The binder, a nanobody, covered a mostly β-strand surface of a bacterial NTF2 fold immunity protein domain-containing protein, where an acidic stretch lay beside aromatic and aliphatic side chains.

Target: MSHTNLAKETLLQFMQAMYTWERKATRSLRNKPYKEMLKDELATIFDQFCTSKKTLRAREESLSVRFPFDYKLETHPIVDEEHDGNQAYFYIKENRSGIETLYRFQMVFQKGKWWIDKKEWLDDGKWINSSL

Starting binder: EVQLLESGGGEVQPGGSLRLSCAASGFTISSRLMSWYRQAPGKQREWVSTILLRGYPVYAESVKGRFTISRDNAKNTLYLQMSSLRAEDTAVYYCATFDSMSNDLLDESDDYWGQGTLVTVKP

Predicted starting complex, target first:
Amino acid sequence: MSHTNLAKETLLQFMQAMYTWERKATRSLRNKPYKEMLKDELATIFDQFCTSKKTLRAREESLSVRFPFDYKLETHPIVDEEHDGNQAYFYIKENRSGIETLYRFQMVFQKGKWWIDKKEWLDDGKWINSSL
Amino acid sequence: EVQLLESGGGEVQPGGSLRLSCAASGFTISSRLMSWYRQAPGKQREWVSTILLRGYPVYAESVKGRFTISRDNAKNTLYLQMSSLRAEDTAVYYCATFDSMSNDLLDESDDYWGQGTLVTVKP
């Protein structure tokens, strides 16, 4: 697997892990024993895939879930990408009830692996920072 | 030195078509996000369209279905094909480029704008 293909696979694995977490969370967050388990699982996902930026990882505290889910691969295709050495962007199209949003994820290679370092969405020609 | 030069503006009847060009120098247009913006008299500059690095187009809702962004990498030129033009499309149109790989410490100094080309849609 090439260096750049590994970045894409890392992002796709993150999205699949998040989608699995989202499905569990939507059924279980109101139940206190499951809430602590879900919090630990989310932190583990972020530790595995993401840099330590607090704004990137804000969902560890909120434990928020919405429907439709944020990381269902079938409805969140990668539509474009950009690669430059130890950095990559992947552009993901979301359609939520007829509203299209373009996200981009910045990946960085450091300490021998790829990490998600930033998520942004396009608003009126400008990239706005987002949490995961 | 990065330079962007728009051309192709002019007067057109409602329902008509124009193709705008933006000749780029000092960089390769496929290496950056390329955008069109417009500014009508007395209004704020508004985003029209962006073409992504591998050619995926994105449009403002007001122009979707009527405008097509494209590029010719051999000519290092960005295009905006406008059709079904309306009076509200009257504006100065600008091309712009932004460095999508800039790190968090870089400022907007990597953003470049052309001088604009006027499109007038007759009432």
């Amino acid at each position: 697997m090439s260096h750049t293909n590994l970045a894409k696979e890392t992002l796709l694995q993150f999205m699949q892990a998040m989608y699995t977490w989202e499905r569990k969370a939507t059924r279980s967050l109101r139940n206190k024993p499951y809430k602590e388990m879900l919090k630990d699982e989310l932190a583990t996902i972020f530790d595995q895939f993401c840099t330590s930026k607090k704004t990137l990882r804000a969902r560890e505290e909120s434990l928020s879930v919405r429907f439709p889910f944020d990381y269902k691969l079938e409805t969140h295709p990668i539509v474009d990408e950009e690669h430059d050495g130890n950095q990559a962007y992947f552009y993901i199209k979301e359609n939520r009830s007829g509203i299209e949003t373009l996200y981009r994820f910045q990946m960085v290679f450091q300490k021998g692996k790829w990490w998600i370092d930033k998520k942004e969405w396009l608003d009126d020609g400008k990239w706005i920072n987002s949490s995961l | 030195e990065v330079q962007l030069l728009e051309s192709g503006g002019g007067e057109v009847q409602p329902g008509g078509s124009l193709r705008l060009s933006c000749a780029a120098s000092g960089f390769t247009i496929s290496s950056r996000l390329m955008s069109w913006y417009r500014q009508a008299p007395g209004k704020q500059r508004e985003w029209v369209s962006t073409i992504l690095l591998r050619g995926y187009p994105v449009y403002a809702e007001s122009v979707k279905g009527r405008f097509t962004i494209s590029r010719d990498n051999a000519k290092n030129t960005l295009y905006l094909q406008m059709s079904s033009l309306r009076a509200e499309d009257t504006a100065v149109y600008y091309c712009a480029t932004f460095d999508s790989m800039s790190n968090d410490l870089l400022d907007e100094s990597d953003d470049y704008w052309g001088q604009g080309t006027l499109v007038t849609v007759k009432p």

At the start, binder residues 52–56 in CDR2 lay along the target's V79–E82, making backbone hydrogen bonds to its D80. From CDR3, S100 and M101 reached the target's E82 and Y89, while framework W47 and V58 met the target's L122. Numbering runs sequentially along each chain rather than by an antibody scheme. All structures and outcomes here were computed, not measured.

## Design 1: S100 and M101

Consider S100→E + M101→G, which was predicted to worsen binding greatly. Binder S100 had hydrogen-bonded to target E82, and M101 had rested against target E82, D84, Q87 and Y89. The variant could not be placed reliably, but a new carboxylate near an acidic patch and loss of the methionine's bulk were both plausible costs. The start remained the running best.

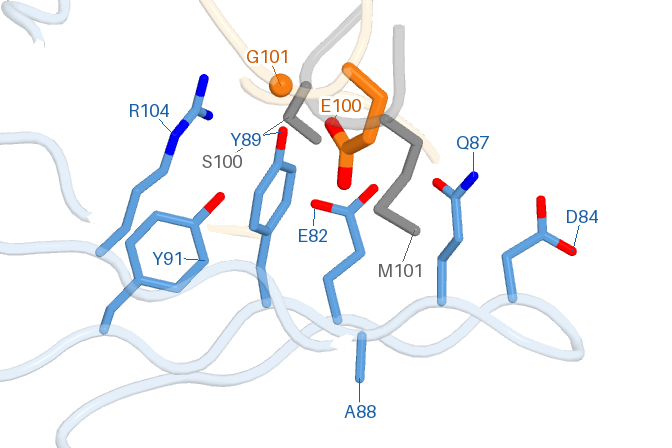
S100→E + M101→G overlaid on the earlier pose, with old side chains gray, new ones orange, and target residues including E82, D84 and Y89 blue. Each close-up shows one of several predicted models, with close polar atoms joined by dashes; the text goes by what most predictions agree on, which may be fewer bonds.

## Design 2: L52 and S100

The computed verdict on L52→Y + S100→Y was much weaker binding. Binder L52 had fitted against target D80 and Y91, and S100 beside target E82 and Y89. No dependable pose emerged; either tyrosine may have been too large for its site.

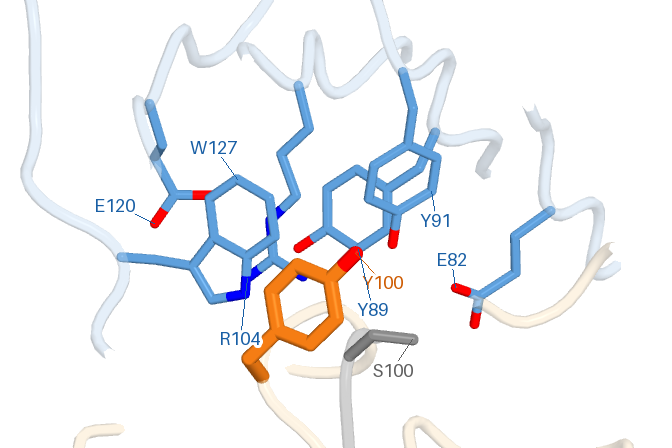
S100→Y overlaid on the earlier pose, near target E82, Y89 and R104.

## Design 3: I29 and D107

The expected effect of I29→L + D107→E was stronger binding. Neither position held a steady target contact before or after, so the effect was probably indirect. Binder D104 gained contact with target K126 and a hydrogen bond to the target's W127 backbone, while binder L105 paired its backbone with that of target G125. This apparently outweighed losing the contact of W47 with target L122 and the bond from S100 to target E82. The design became the running best.

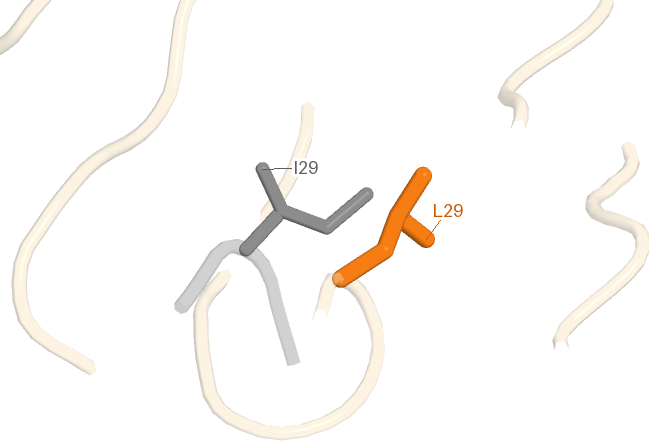
I29→L, with no target residue near enough to draw.

## Design 4: R54 and L105

The R54→Y + L105→Q mutant was predicted to bind far less avidly than the running best. Binder R54 had formed a salt bridge with target E81, and L105 had lain against target L122 and G125. The new pose was uncertain, but tyrosine lacks the charge and glutamine is polar, so either could have hurt.

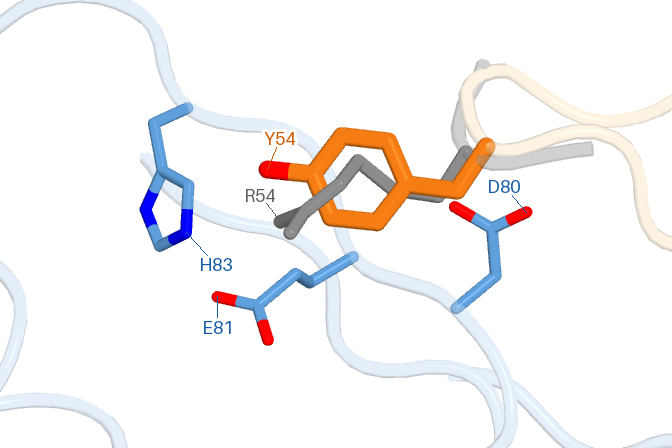
R54→Y beside target D80, E81 and H83.

## Design 5: N103 and D110

In the N103→G + D110→M variant, modelled binding was far stronger than in the running best. Binder residue 103 only grazed target R104 and W127, before and after, and residue 110 had no steady contact in either form. The contacts did not explain the gain, though glycine may have eased a turn in CDR3. Both substitutions were carried forward.

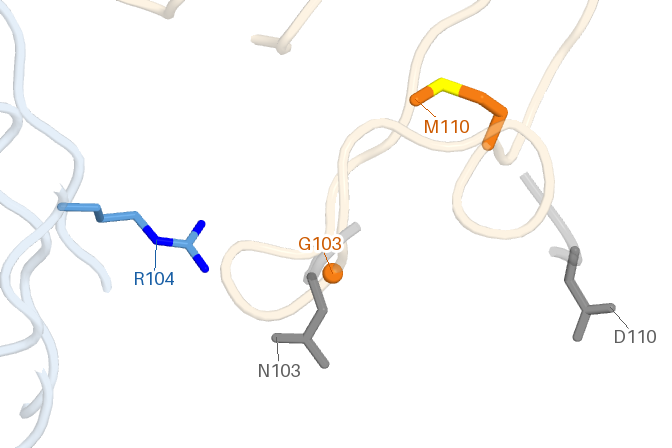
N103→G + D110→M, shown with target R104.

## Design 6: R54 and D104

Within the binder, R54→A + D104→E decreased predicted affinity. A54 kept the backbone hydrogen bond to target D80 but lost the arginine's packing and its salt bridge to target E81. E104 still bonded to the target's W127 backbone but left target K126, and binder E61 lost a backbone hydrogen bond to target D124. The side chains therefore seemed to contribute beyond the surviving hydrogen bonds.

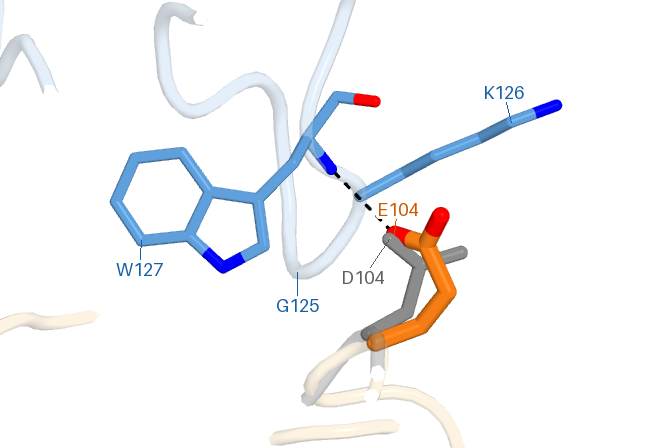
D104→E beside target G125, K126 and W127.

## Design 7: L33 and G55

Consider L33→G + G55→L, which greatly worsened computed binding. Binder residue 33 lost its contact with target E82, and L55 merely brushed target D80, where glycine had made a backbone hydrogen bond. Leucine may have resisted a backbone shape that glycine adopts easily. The E61 bond to target D124 also went, although binder L106 gained contact with target K126.

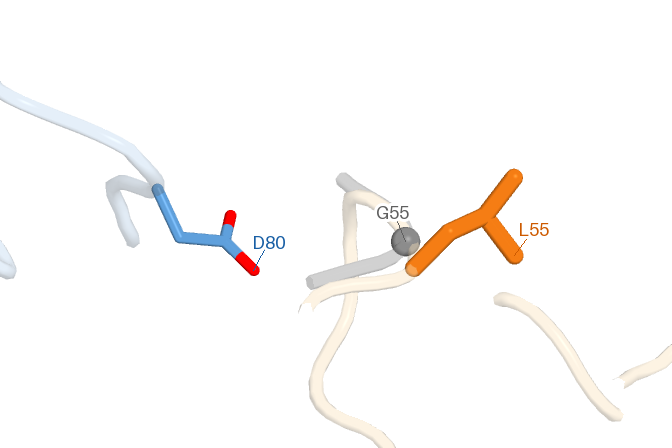
G55→L beside target D80.

## Design 8: Y56 and L105

For Y56→P + L105→F, the predicted verdict was much poorer binding. Binder Y56 had covered target V79, D80 and L102, with a backbone hydrogen bond to that aspartate. No reliable pose was found. Proline removes both the aromatic ring and the backbone NH, while phenylalanine may have crowded the leucine's site at target L122 and G125.

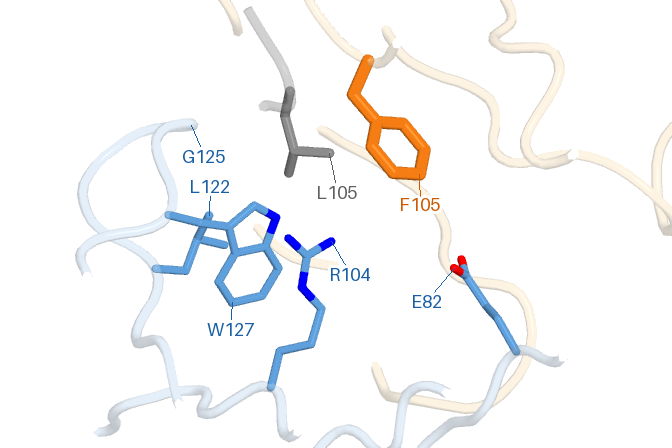
L105→F overlaid on the earlier pose, near target L122, G125 and W127.

## Design 9: Y56 and M101

The modelled effect of Y56→S + M101→F was far weaker binding. The binder's placement became uncertain. Serine was probably too small to replace the tyrosine over target V79 and L102, and a rigid phenyl ring may have fitted less well than flexible methionine among target E82, D84 and Y89.

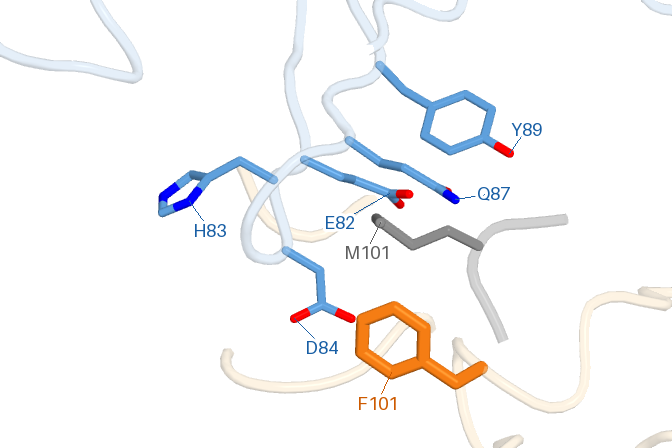
M101→F overlaid on the earlier pose, near target E82, D84 and Y89.

## Design 10: L53 and L105

The L53→F + L105→T mutant was expected to bind much less avidly than the running best. F53 kept contact with target E82 and added a backbone hydrogen bond to target D80. T105, however, met target K126 instead of L122 and G125, losing the backbone pairing. Binder D104 and E61 also lost their contacts, and new ones from W47 and L106 did not compensate. This pattern cast suspicion on the short, branched threonine, without isolating it.

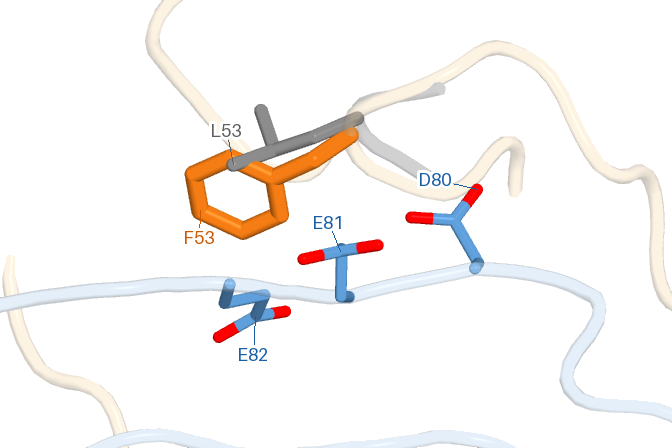
L53→F beside target D80, E81 and E82.

## Design 11: L52 and Y56

In the L52→V + Y56→H variant, predicted binding was far weaker than in the running best. There was no trustworthy pose to inspect. Valine may have fallen short of the leucine's contact with target Y91, and the smaller, more polar histidine may have covered target V79 and L102 poorly.

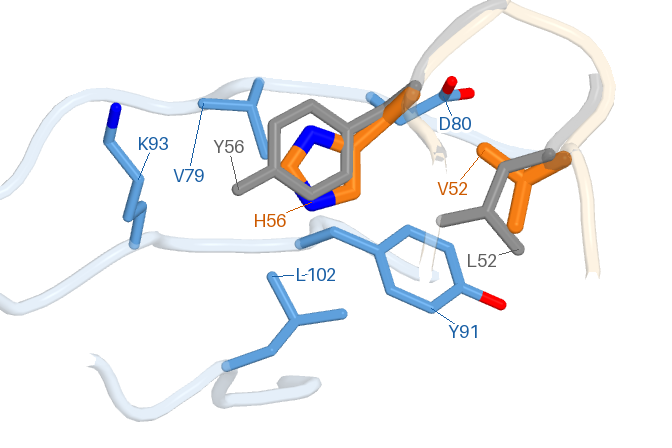
L52→V + Y56→H overlaid on the earlier pose, near target V79, D80, Y91 and L102.

## Design 12: L53 and F98

Within the binder, L53→Y + F98→A greatly increased predicted affinity. Y53 stayed against target E82 and added a backbone hydrogen bond to target D80, as F53 had, but this time binder L105 was intact. Residue 98 made no steady target contact in either form, yet nearby S102 gained a backbone hydrogen bond to target R104, perhaps because CDR3 settled differently. Either substitution could have contributed, and both entered the running best.

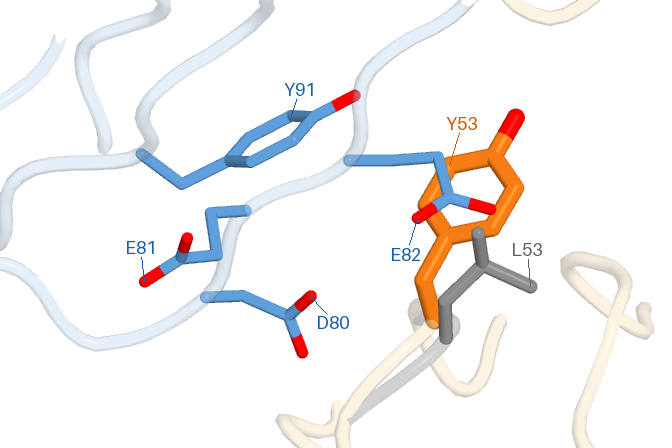
L53→Y beside target D80, E82 and Y91.

## Design 13: Y56 and D104

Consider Y56→I + D104→T, which was computed to weaken binding sharply. The complex could not be modelled with confidence. Isoleucine, though hydrophobic, lacks the flat ring that had covered target V79 and L102, and threonine lacks the negative charge that presumably suited target K126.

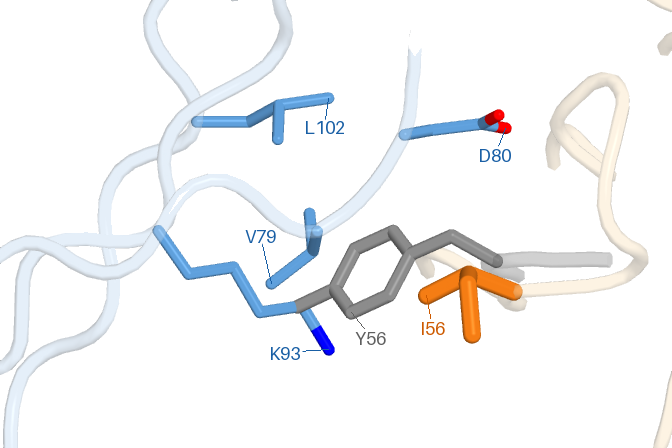
Y56→I beside target V79, D80, K93 and L102.

## Design 14: S102 and D104

The verdict on S102→Y + D104→Y was a large predicted loss of binding. Binder Y102 lost the serine's backbone hydrogen bond to target R104. Binder Y104 only skimmed that arginine, giving up the aspartate's hold on target K126 and W127. Binder Y56, E61 and M101 lost contacts too, suggesting that the added bulk disturbed the wider interface.

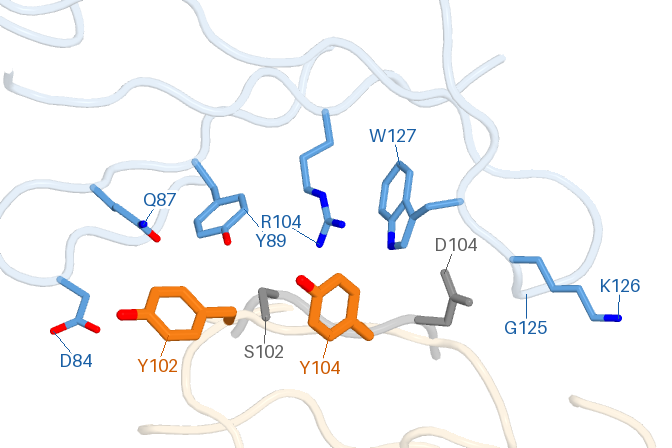
S102→Y + D104→Y with target Y89, R104, K126 and W127.

## Design 15: Y56 and M101

The expected effect of Y56→N + M101→V was much weaker binding. With the pose uncertain, the likeliest reading was lost reach: asparagine is small and polar for target V79 and L102, and valine is short for the methionine's span across target E82, D84 and Y89.

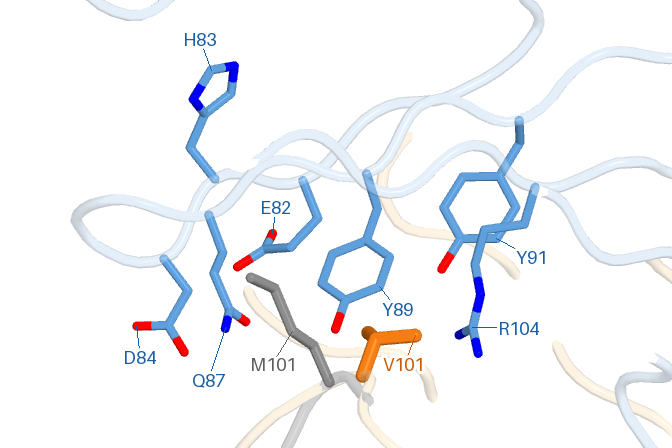
M101→V among target E82, D84, Q87 and Y89.

## Design 16: Y53 and L106

The Y53→R + L106→W mutant was predicted to bind less avidly than the running best. R53 still met target E82 but lost the backbone hydrogen bond to target D80. W106 kept the leucine's contact with target G125, adding target K126 and a hydrogen bond to the target's D124 backbone, and binder R54 regained its salt bridge to target E81. These additions brought no net benefit, perhaps because the tyrosine's fit mattered more.

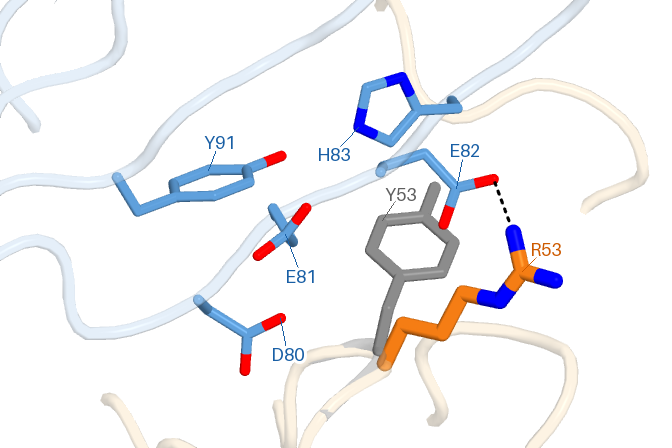
Y53→R beside target D80, E81 and E82.

## What this target wants

The best design overall carried I29→L + L53→Y + F98→A + N103→G + D107→E + D110→M. It had a confidently modelled interface and far stronger predicted binding than the start.

Final binder: EVQLLESGGGEVQPGGSLRLSCAASGFTLSSRLMSWYRQAPGKQREWVSTILYRGYPVYAESVKGRFTISRDNAKNTLYLQMSSLRAEDTAVYYCATADSMSGDLLEESMDYWGQGTLVTVKP

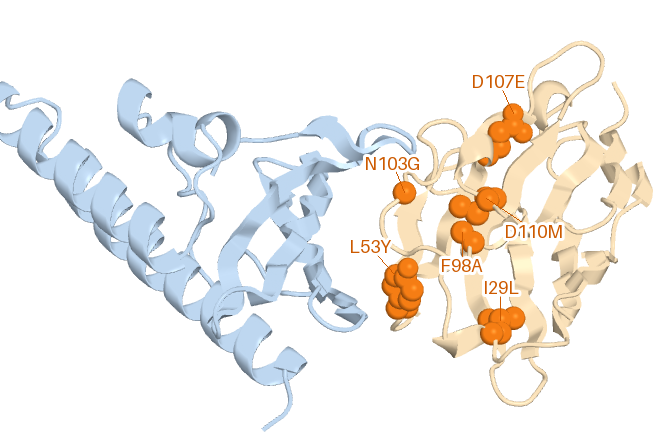
The whole final complex, with the target pale blue, the binder pale orange, and side chains that differ from the start as orange spheres.

The predictions favored a CDR2 held to target D80 by backbone hydrogen bonds, with leucine at 52 against target Y91, tyrosine at 53 against target E82, and glycine at 55. They also favored arginine at 54, salt-bridged to target E82 in the final design, and tyrosine at 56 over target V79 and L102. In CDR3 they favored flexible methionine at 101, small serine at 102, aspartate at 104 beside target K126 and W127, and leucine at 105 against target L122 and G125.

Every design that replaced binder L52, R54, Y56, M101, D104 or L105 fared worse in prediction, as did those that enlarged residues 55, 100 or 102, although paired substitutions left individual blame uncertain. The predictions thus favored preserving those residues and varying positions with little direct contact, which figured in every gain.